A binder for this site on a bacterial DUF3791 domain-containing protein faces a mixed chemical problem. The largely helical surface sets aromatic rings beside acidic side chains, and covering it means displacing water from both.

The target's sequence is: MSNDNIIKDIILWQRIGCIAVRLSERLNVSPEEAFDIFYESDTCQRFHNPDTGLYLYGDLYIVDEVIRELQDKQG

The starting binder, a nanobody (VHH), is: QLQLVESGGGLVQAGGSLRLSCTASGSALLMGWFRQGPGKEREFVASISSGRGRTYYVDSVKGRFTISRDNAKNTLYLQMNSLKSEDTAVYYCAANRFVNGEVESHWGKGTRVTVSS

Predicted structure:
Amino acid sequence: MSNDNIIKDIILWQRIGCIAVRLSERLNVSPEEAFDIFYESDTCQRFHNPDTGLYLYGDLYIVDEVIRELQDKQG
Amino acid sequence: QLQLVESGGGLVQAGGSLRLSCTASGSALLMGWFRQGPGKEREFVASISSGRGRTYYVDSVKGRFTISRDNAKNTLYLQMNSLKSEDTAVYYCAANRFVNGEVESHWGKGTRVTVSS
Repeated sequence: MSNDNIIKDIILWQRIGCIAVRLSERLNVSPEEAFDIFYESDTCQRFHNPDTGLYLYGDLYIVDEVIRELQDKQG
Repeated sequence: QLQLVESGGGLVQAGGSLRLSCTASGSALLMGWFRQGPGKEREFVASISSGRGRTYYVDSVKGRFTISRDNAKNTLYLQMNSLKSEDTAVYYCAANRFVNGEVESHWGKGTRVTVSS
């Protein structure tokens, strides 16, 4: 375990739920679809990777990153 | 209140396999497994989404553990292969669900896995 994230796994678990709720509201999709969208995104992988530092940002920042990623994939 | 009941823990030789189950009293959008080894903090193991069944695993279990779920039975599984002594832990079922627009996190009481050398 890294020396800087002892409480991280439980907290991140709760944050994933909150991120999915906010994402569902922003995209006007069901929470089930929002969980799938988040889990399929590169943002989710970066969120879980401590080397990126993305987990240090707030839930709305993470939601914005997912949306930006989706927009980028549309072209 | 969502109830989560784990089963399938036990004593197994290193290199062996176990299958854990977690029966939920209702549906949940995100389910997963955590574990707590002796003298360690509870750590994430794996998770799976309800819709398309997308999975995420901690690096230490990739290739050895497989998470799956049966939404019709509200049951979550963890197939653990090639077990090592460091996999010895109490394994906890976890779930996130939405209630009245808020996220609730739910935890089971755990099932003990002991891997002997």

Residues are numbered sequentially along each chain, not by an antibody scheme. Every structure and change in binding here is computed rather than measured. Each design makes one substitution in the parent, the best binder so far, and is compared with it.

The binder's Tyr56 rests against target Tyr39 and His48. Does Tyr56Pro reduce affinity for the target?

Prediction: Yes, computed affinity falls. No reliable pose emerges, so the new contacts are unknown. Proline removes the aromatic ring and may also distort the backbone.

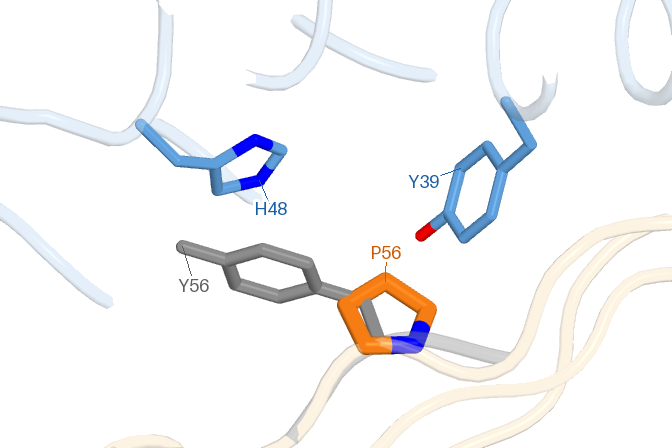
Tyr56Pro laid onto the parent's pose, with the old side chain gray, the new one orange, and target Tyr39 and His48 blue. Here and below, any dashes link polar atoms that lie close in one sampled model; a bond that most other predictions lack is treated as absent in the text.

The binder's Ser47 touches target Trp13 and Tyr39 and hydrogen-bonds to the latter. Is binding lower or higher after Ser47Ile?

Prediction: Lower, and the model cannot place the binder with confidence. Isoleucine lacks the hydroxyl and may crowd the two rings.

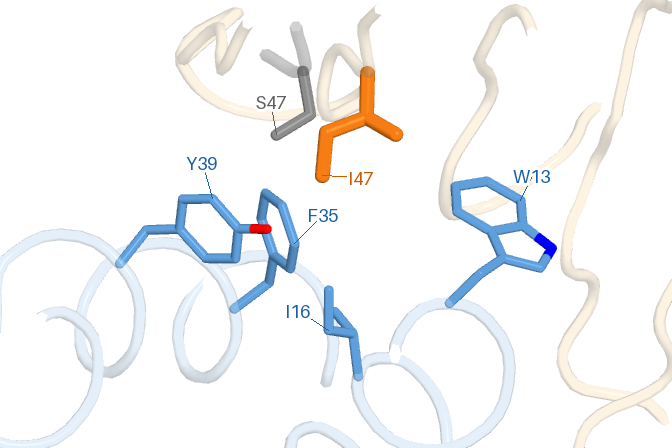
Ser47Ile with target Trp13, Ile16, Phe35 and Tyr39.

Tyr56His changes the binder's ring beside target Tyr39 and His48. Is it true or false that this makes a weaker binder?

Prediction: True, it is expected to be weaker. The pose is uncertain, but a smaller, more polar ring may cover this patch less well.

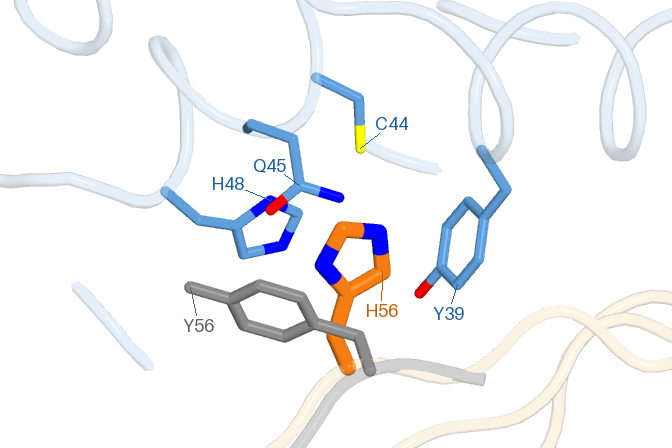
Tyr56His with target Tyr39, Cys44, Gln45 and His48.

The binder's Arg54 lies against target Tyr39 and Glu40, forming a salt bridge with the glutamate. Does Arg54Ile reduce affinity?

Prediction: No, it raises predicted affinity, and this design becomes the parent. Isoleucine touches both residues without the salt bridge, suggesting that compact nonpolar packing is worth more here than a flexible charge pair.

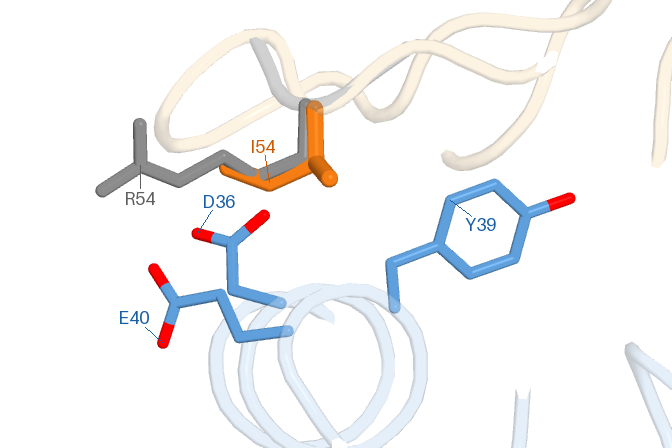
Arg54Ile with target Asp36, Tyr39 and Glu40.

In this parent, Tyr56 contacts target Tyr39 and Gln45. Is binding lower or higher after Tyr56Trp?

Prediction: Neither; modelled binding is essentially the same, so tyrosine stays. Tryptophan keeps both contacts and reaches target His48, while binder Ser50 loses its hydrogen bond to target Glu32. Either large aromatic ring seems to serve.

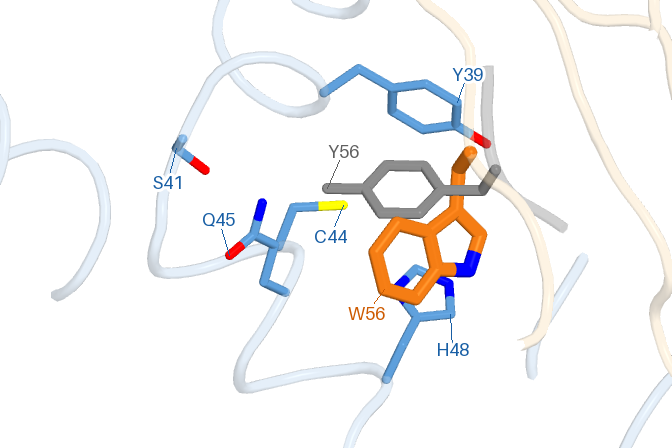
Tyr56Trp with target Tyr39, Gln45 and His48.

The binder's Arg52 forms salt bridges with target Glu33, Asp36 and Glu40, and also meets Asp36 through packing and a backbone hydrogen bond. Is it true or false that Arg52Gly weakens binding?

Prediction: True, computed binding weakens. Glycine makes no lasting contact, and nearby hydrogen bonds rearrange. The lost hold on Asp36 and a looser loop are plausible causes.

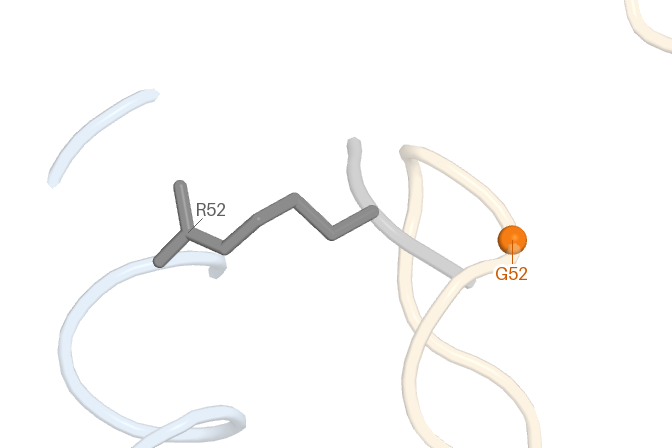
Arg52Gly, with the parent laid onto the new pose and no target residue near enough to draw.

Arg52His puts a ring in place of that same arginine beside target Glu33, Asp36 and Glu40. Does it reduce affinity?

Prediction: No, it leaves predicted affinity about as it is, and arginine stays. Histidine loses the salt bridges but keeps the packing and backbone hydrogen bond with Asp36, which may therefore matter more than charge.

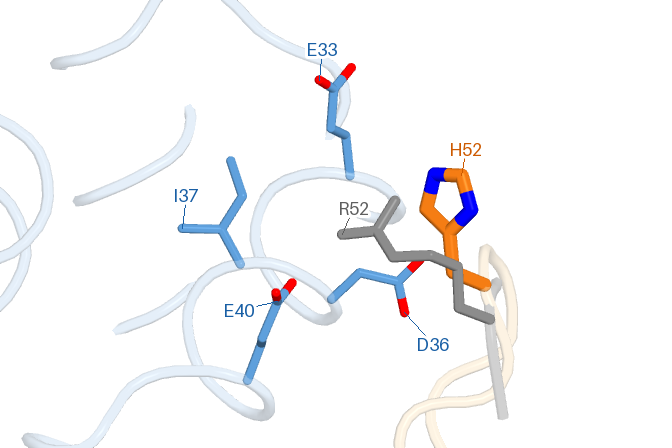
Arg52His with target Glu33, Asp36, Ile37 and Glu40.

The binder's Gly32 only grazes target Trp13. Is binding lower or higher after Gly32Gln?

Prediction: Far lower in the model, with no dependable pose. Having no side chain, glycine probably leaves room that the target's tryptophan needs.

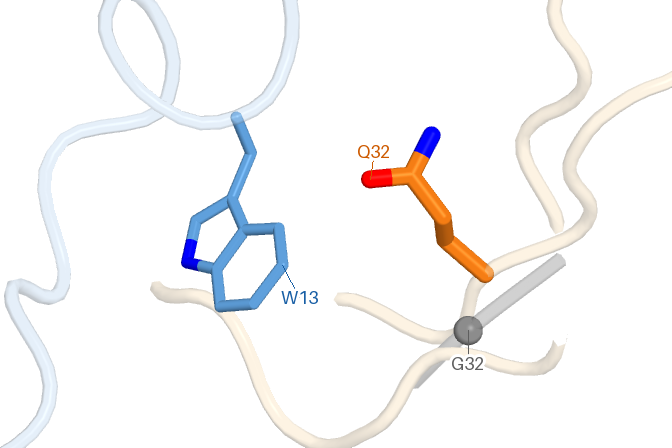
Gly32Gln with target Trp13.

The binder's Gly51 makes only faint contact with target Glu32 and Asp36. Is it true or false that Gly51Arg makes a weaker binder?

Prediction: False; expected binding barely shifts, and glycine stays. Arginine forms a salt bridge with target Glu33, but the binder loses contacts from Leu29 to target Pro31 and from Ser50 to target Glu32. These changes may cancel, or an exposed charge pair may simply be worth little.

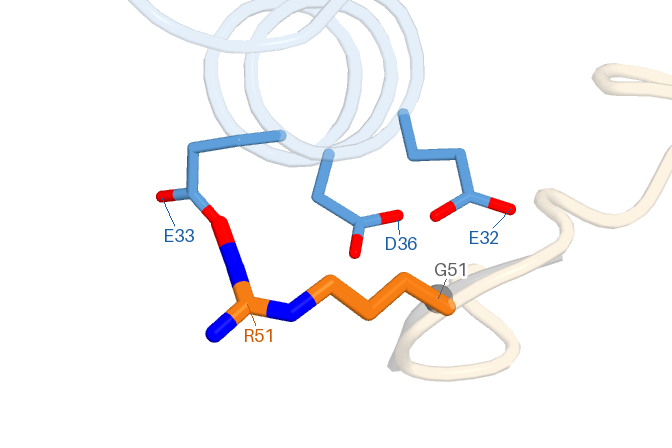
Gly51Arg with target Glu32, Glu33 and Asp36.

The binder's Asn96 sits against target Trp13 and hydrogen-bonds to its backbone and side chain. Does Asn96Ile reduce affinity?

Prediction: No, computed affinity rises, and Ile96 joins Ile54 in the parent. Isoleucine keeps the packing without the hydrogen bonds. Binder Val103 gains contact with target Cys18, while binder Leu29 and Leu30 lose some packing. A similarly sized nonpolar side chain is probably cheaper to bury here than an amide.

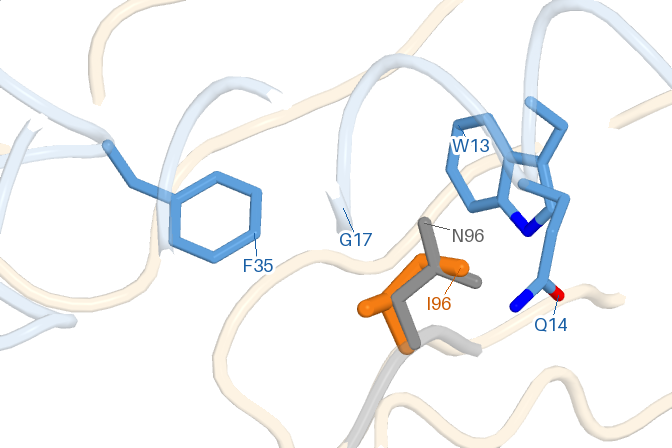
Asn96Ile with target Trp13, Gln14, Gly17 and Phe35.

The binder's Phe98 leans on target Val21 and Pro31. Is binding lower or higher after Phe98Ser?

Prediction: Neither; predicted binding is much the same, and the parent stands. Serine just brushes Val21, while binder Leu29 picks up Pro31 and binder Ile96 meets target Phe35, perhaps making up for the missing ring.

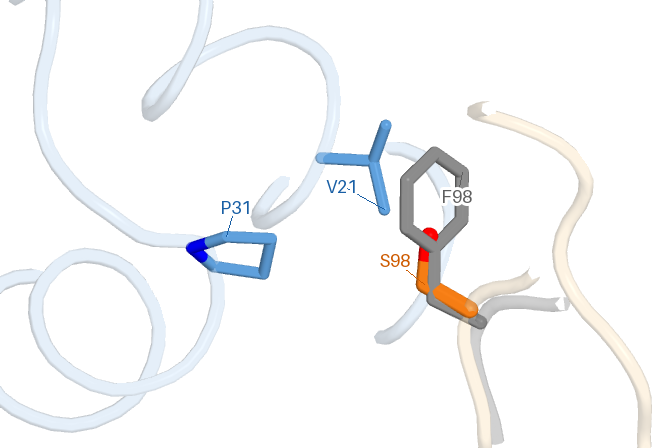
Phe98Ser with target Val21 and Pro31.

The binder's Ala94 is in contact with target Trp13. Is it true or false that Ala94Gly weakens binding?

Prediction: True, modelled binding is weaker. Glycine scarcely reaches Trp13, binder Arg42 loses contact with target Ile10, and binder Phe44 loses its backbone hydrogen bond to target Asp9. The methyl group likely helps seat the tryptophan.

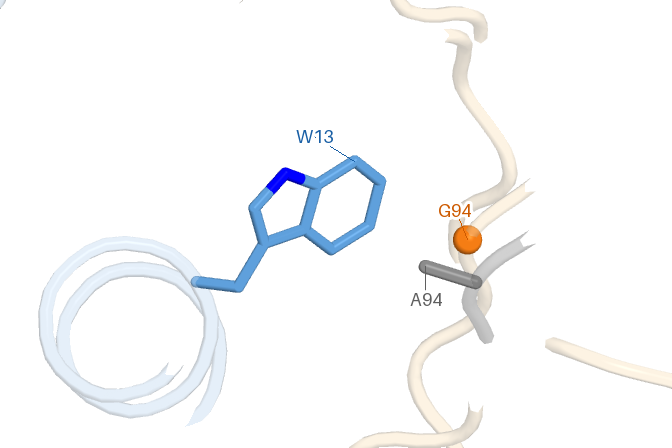
Ala94Gly with target Trp13.

The binder's Ser49 hydrogen-bonds to target Asp36. Does Ser49Thr reduce affinity?

Prediction: No, it raises predicted affinity greatly and is carried forward. Threonine keeps the hydrogen bond and also nestles against target Phe35, Asp36 and Tyr39. Its extra methyl group appears to fill a gap without sacrificing the hydroxyl.

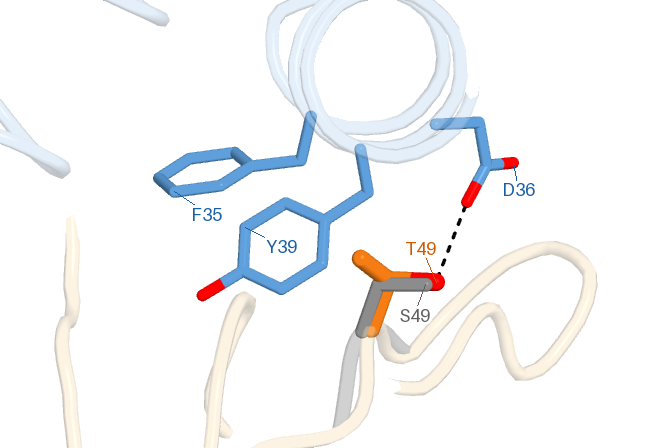
Ser49Thr with target Phe35, Asp36 and Tyr39.

In the new parent, Ile96 touches target Trp13 and Phe35. Is binding lower or higher after Ile96Trp?

Prediction: Computed binding is far lower. Tryptophan keeps both contacts, reaches target Gly17 and hydrogen-bonds to the Trp13 backbone. However, binder Val103 loses its hold on target Gln14 and Cys18, and binder Trp107 leaves Trp13. The large ring probably gains its contacts by displacing its neighbors.

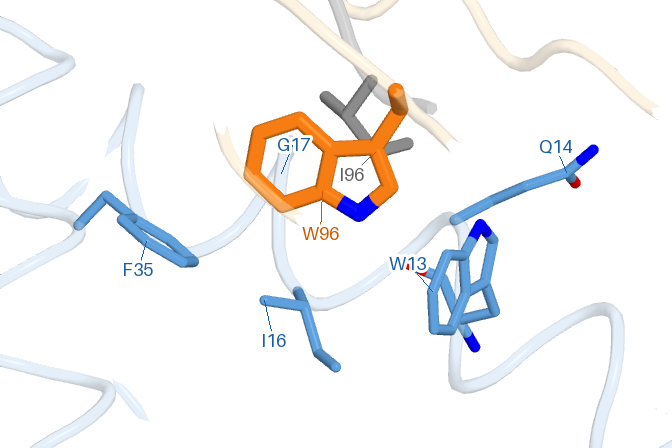
Ile96Trp with target Trp13, Gln14, Ile16, Gly17 and Phe35.

Ala94Tyr replaces the binder's methyl group against target Trp13 with an aromatic side chain. Is it true or false that this makes a weaker binder?

Prediction: True, it is expected to be much weaker. Tyrosine still touches Trp13, but binder Val103 and Ser105 lose their hydrogen bonds to target Gln14, and Val103 parts from target Val21. Taken with the glycine result, this suggests a space about the size of alanine.

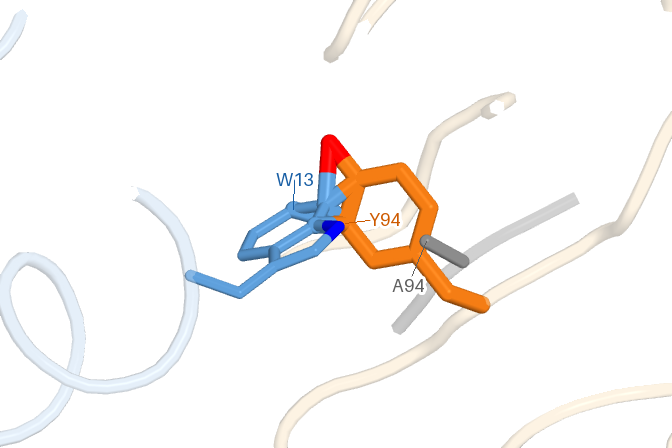
Ala94Tyr with target Trp13.

Ile96Phe puts a phenyl ring where the binder's isoleucine meets target Trp13 and Phe35. Does it reduce affinity?

Prediction: Yes, modelled affinity drops sharply. The ring adds target Ile16 and Gly17 to its partners, and binder Arg52 and Tyr56 gain contacts too. Yet binder Ser47 parts from target Tyr39, and binder Thr49 loses its hydrogen bond to target Asp36. As with tryptophan, extra bulk seems to disturb the fit elsewhere.

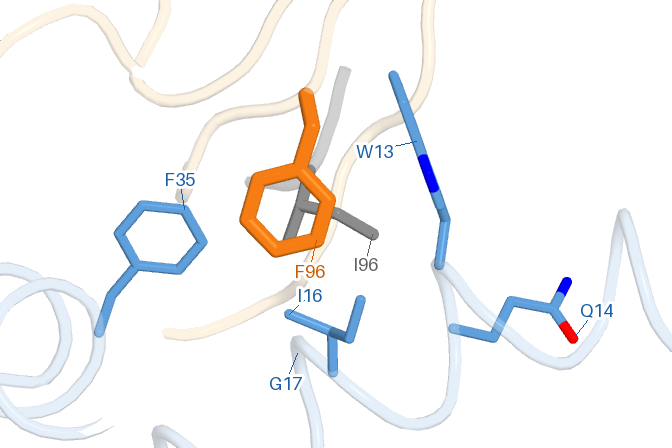
Ile96Phe with target Trp13, Gln14, Ile16, Gly17 and Phe35.

The binder's Ile54 lies across target Asp36, Tyr39 and Glu40. Is binding lower or higher after Ile54Pro?

Prediction: Lower, as computed. Proline retains only Tyr39. Among other shifts, binder Thr49 and Ser50 lose their hydrogen bonds to the target, and binder Glu43 nears the like charge of target Asp9. Proline probably covers less surface and reshapes the loop.

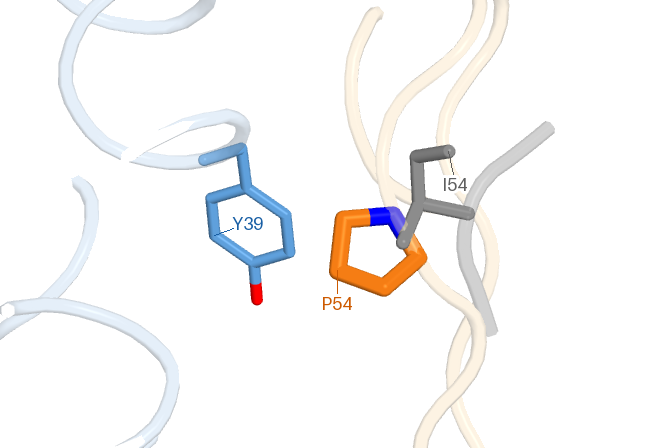
Ile54Pro with target Tyr39, the parent laid onto the new pose.

The best design overall combines Ser49Thr, Arg54Ile and Asn96Ile. It is predicted to bind far better than the start, with a confidently modelled interface.

Its sequence is: QLQLVESGGGLVQAGGSLRLSCTASGSALLMGWFRQGPGKEREFVASITSGRGITYYVDSVKGRFTISRDNAKNTLYLQMNSLKSEDTAVYYCAAIRFVNGEVESHWGKGTRVTVSS

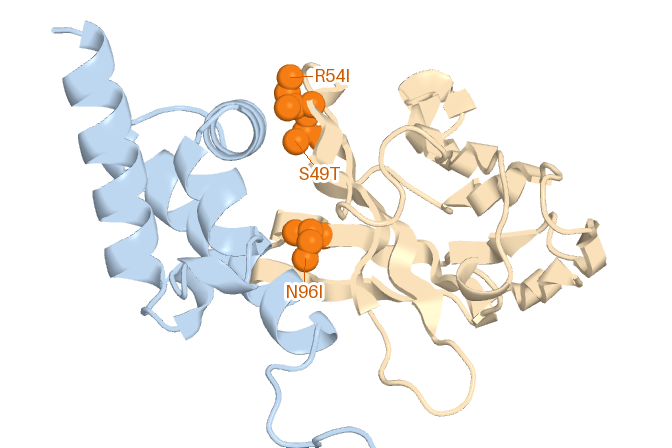
The final complex, with the target pale blue, the binder pale orange and the side chains that differ from the start as orange spheres.

The predictions favor a binder that fits closely around two aromatic patches. At target Trp13, they prefer glycine at binder position 32, alanine at 94 and a medium-sized nonpolar side chain such as isoleucine at 96. Around target Phe35 and Tyr39, they prefer a small hydroxyl-bearing serine at binder position 47, isoleucine at 54 and a large aromatic ring at 56. The largest predicted gain comes from threonine at 49, which both packs into this patch and hydrogen-bonds to target Asp36.

Binder position 52 appears to need a side chain that rests on Asp36, as arginine and histidine do, while 51 and 98 tolerate the substitutions tried. Despite the target's acidic residues, salt bridges from 51, 52 and 54 bring little predicted benefit. The predictions argue against added bulk at 32, 47, 94 and 96, glycine at 52 or 94, proline at 54 or 56, and histidine at 56.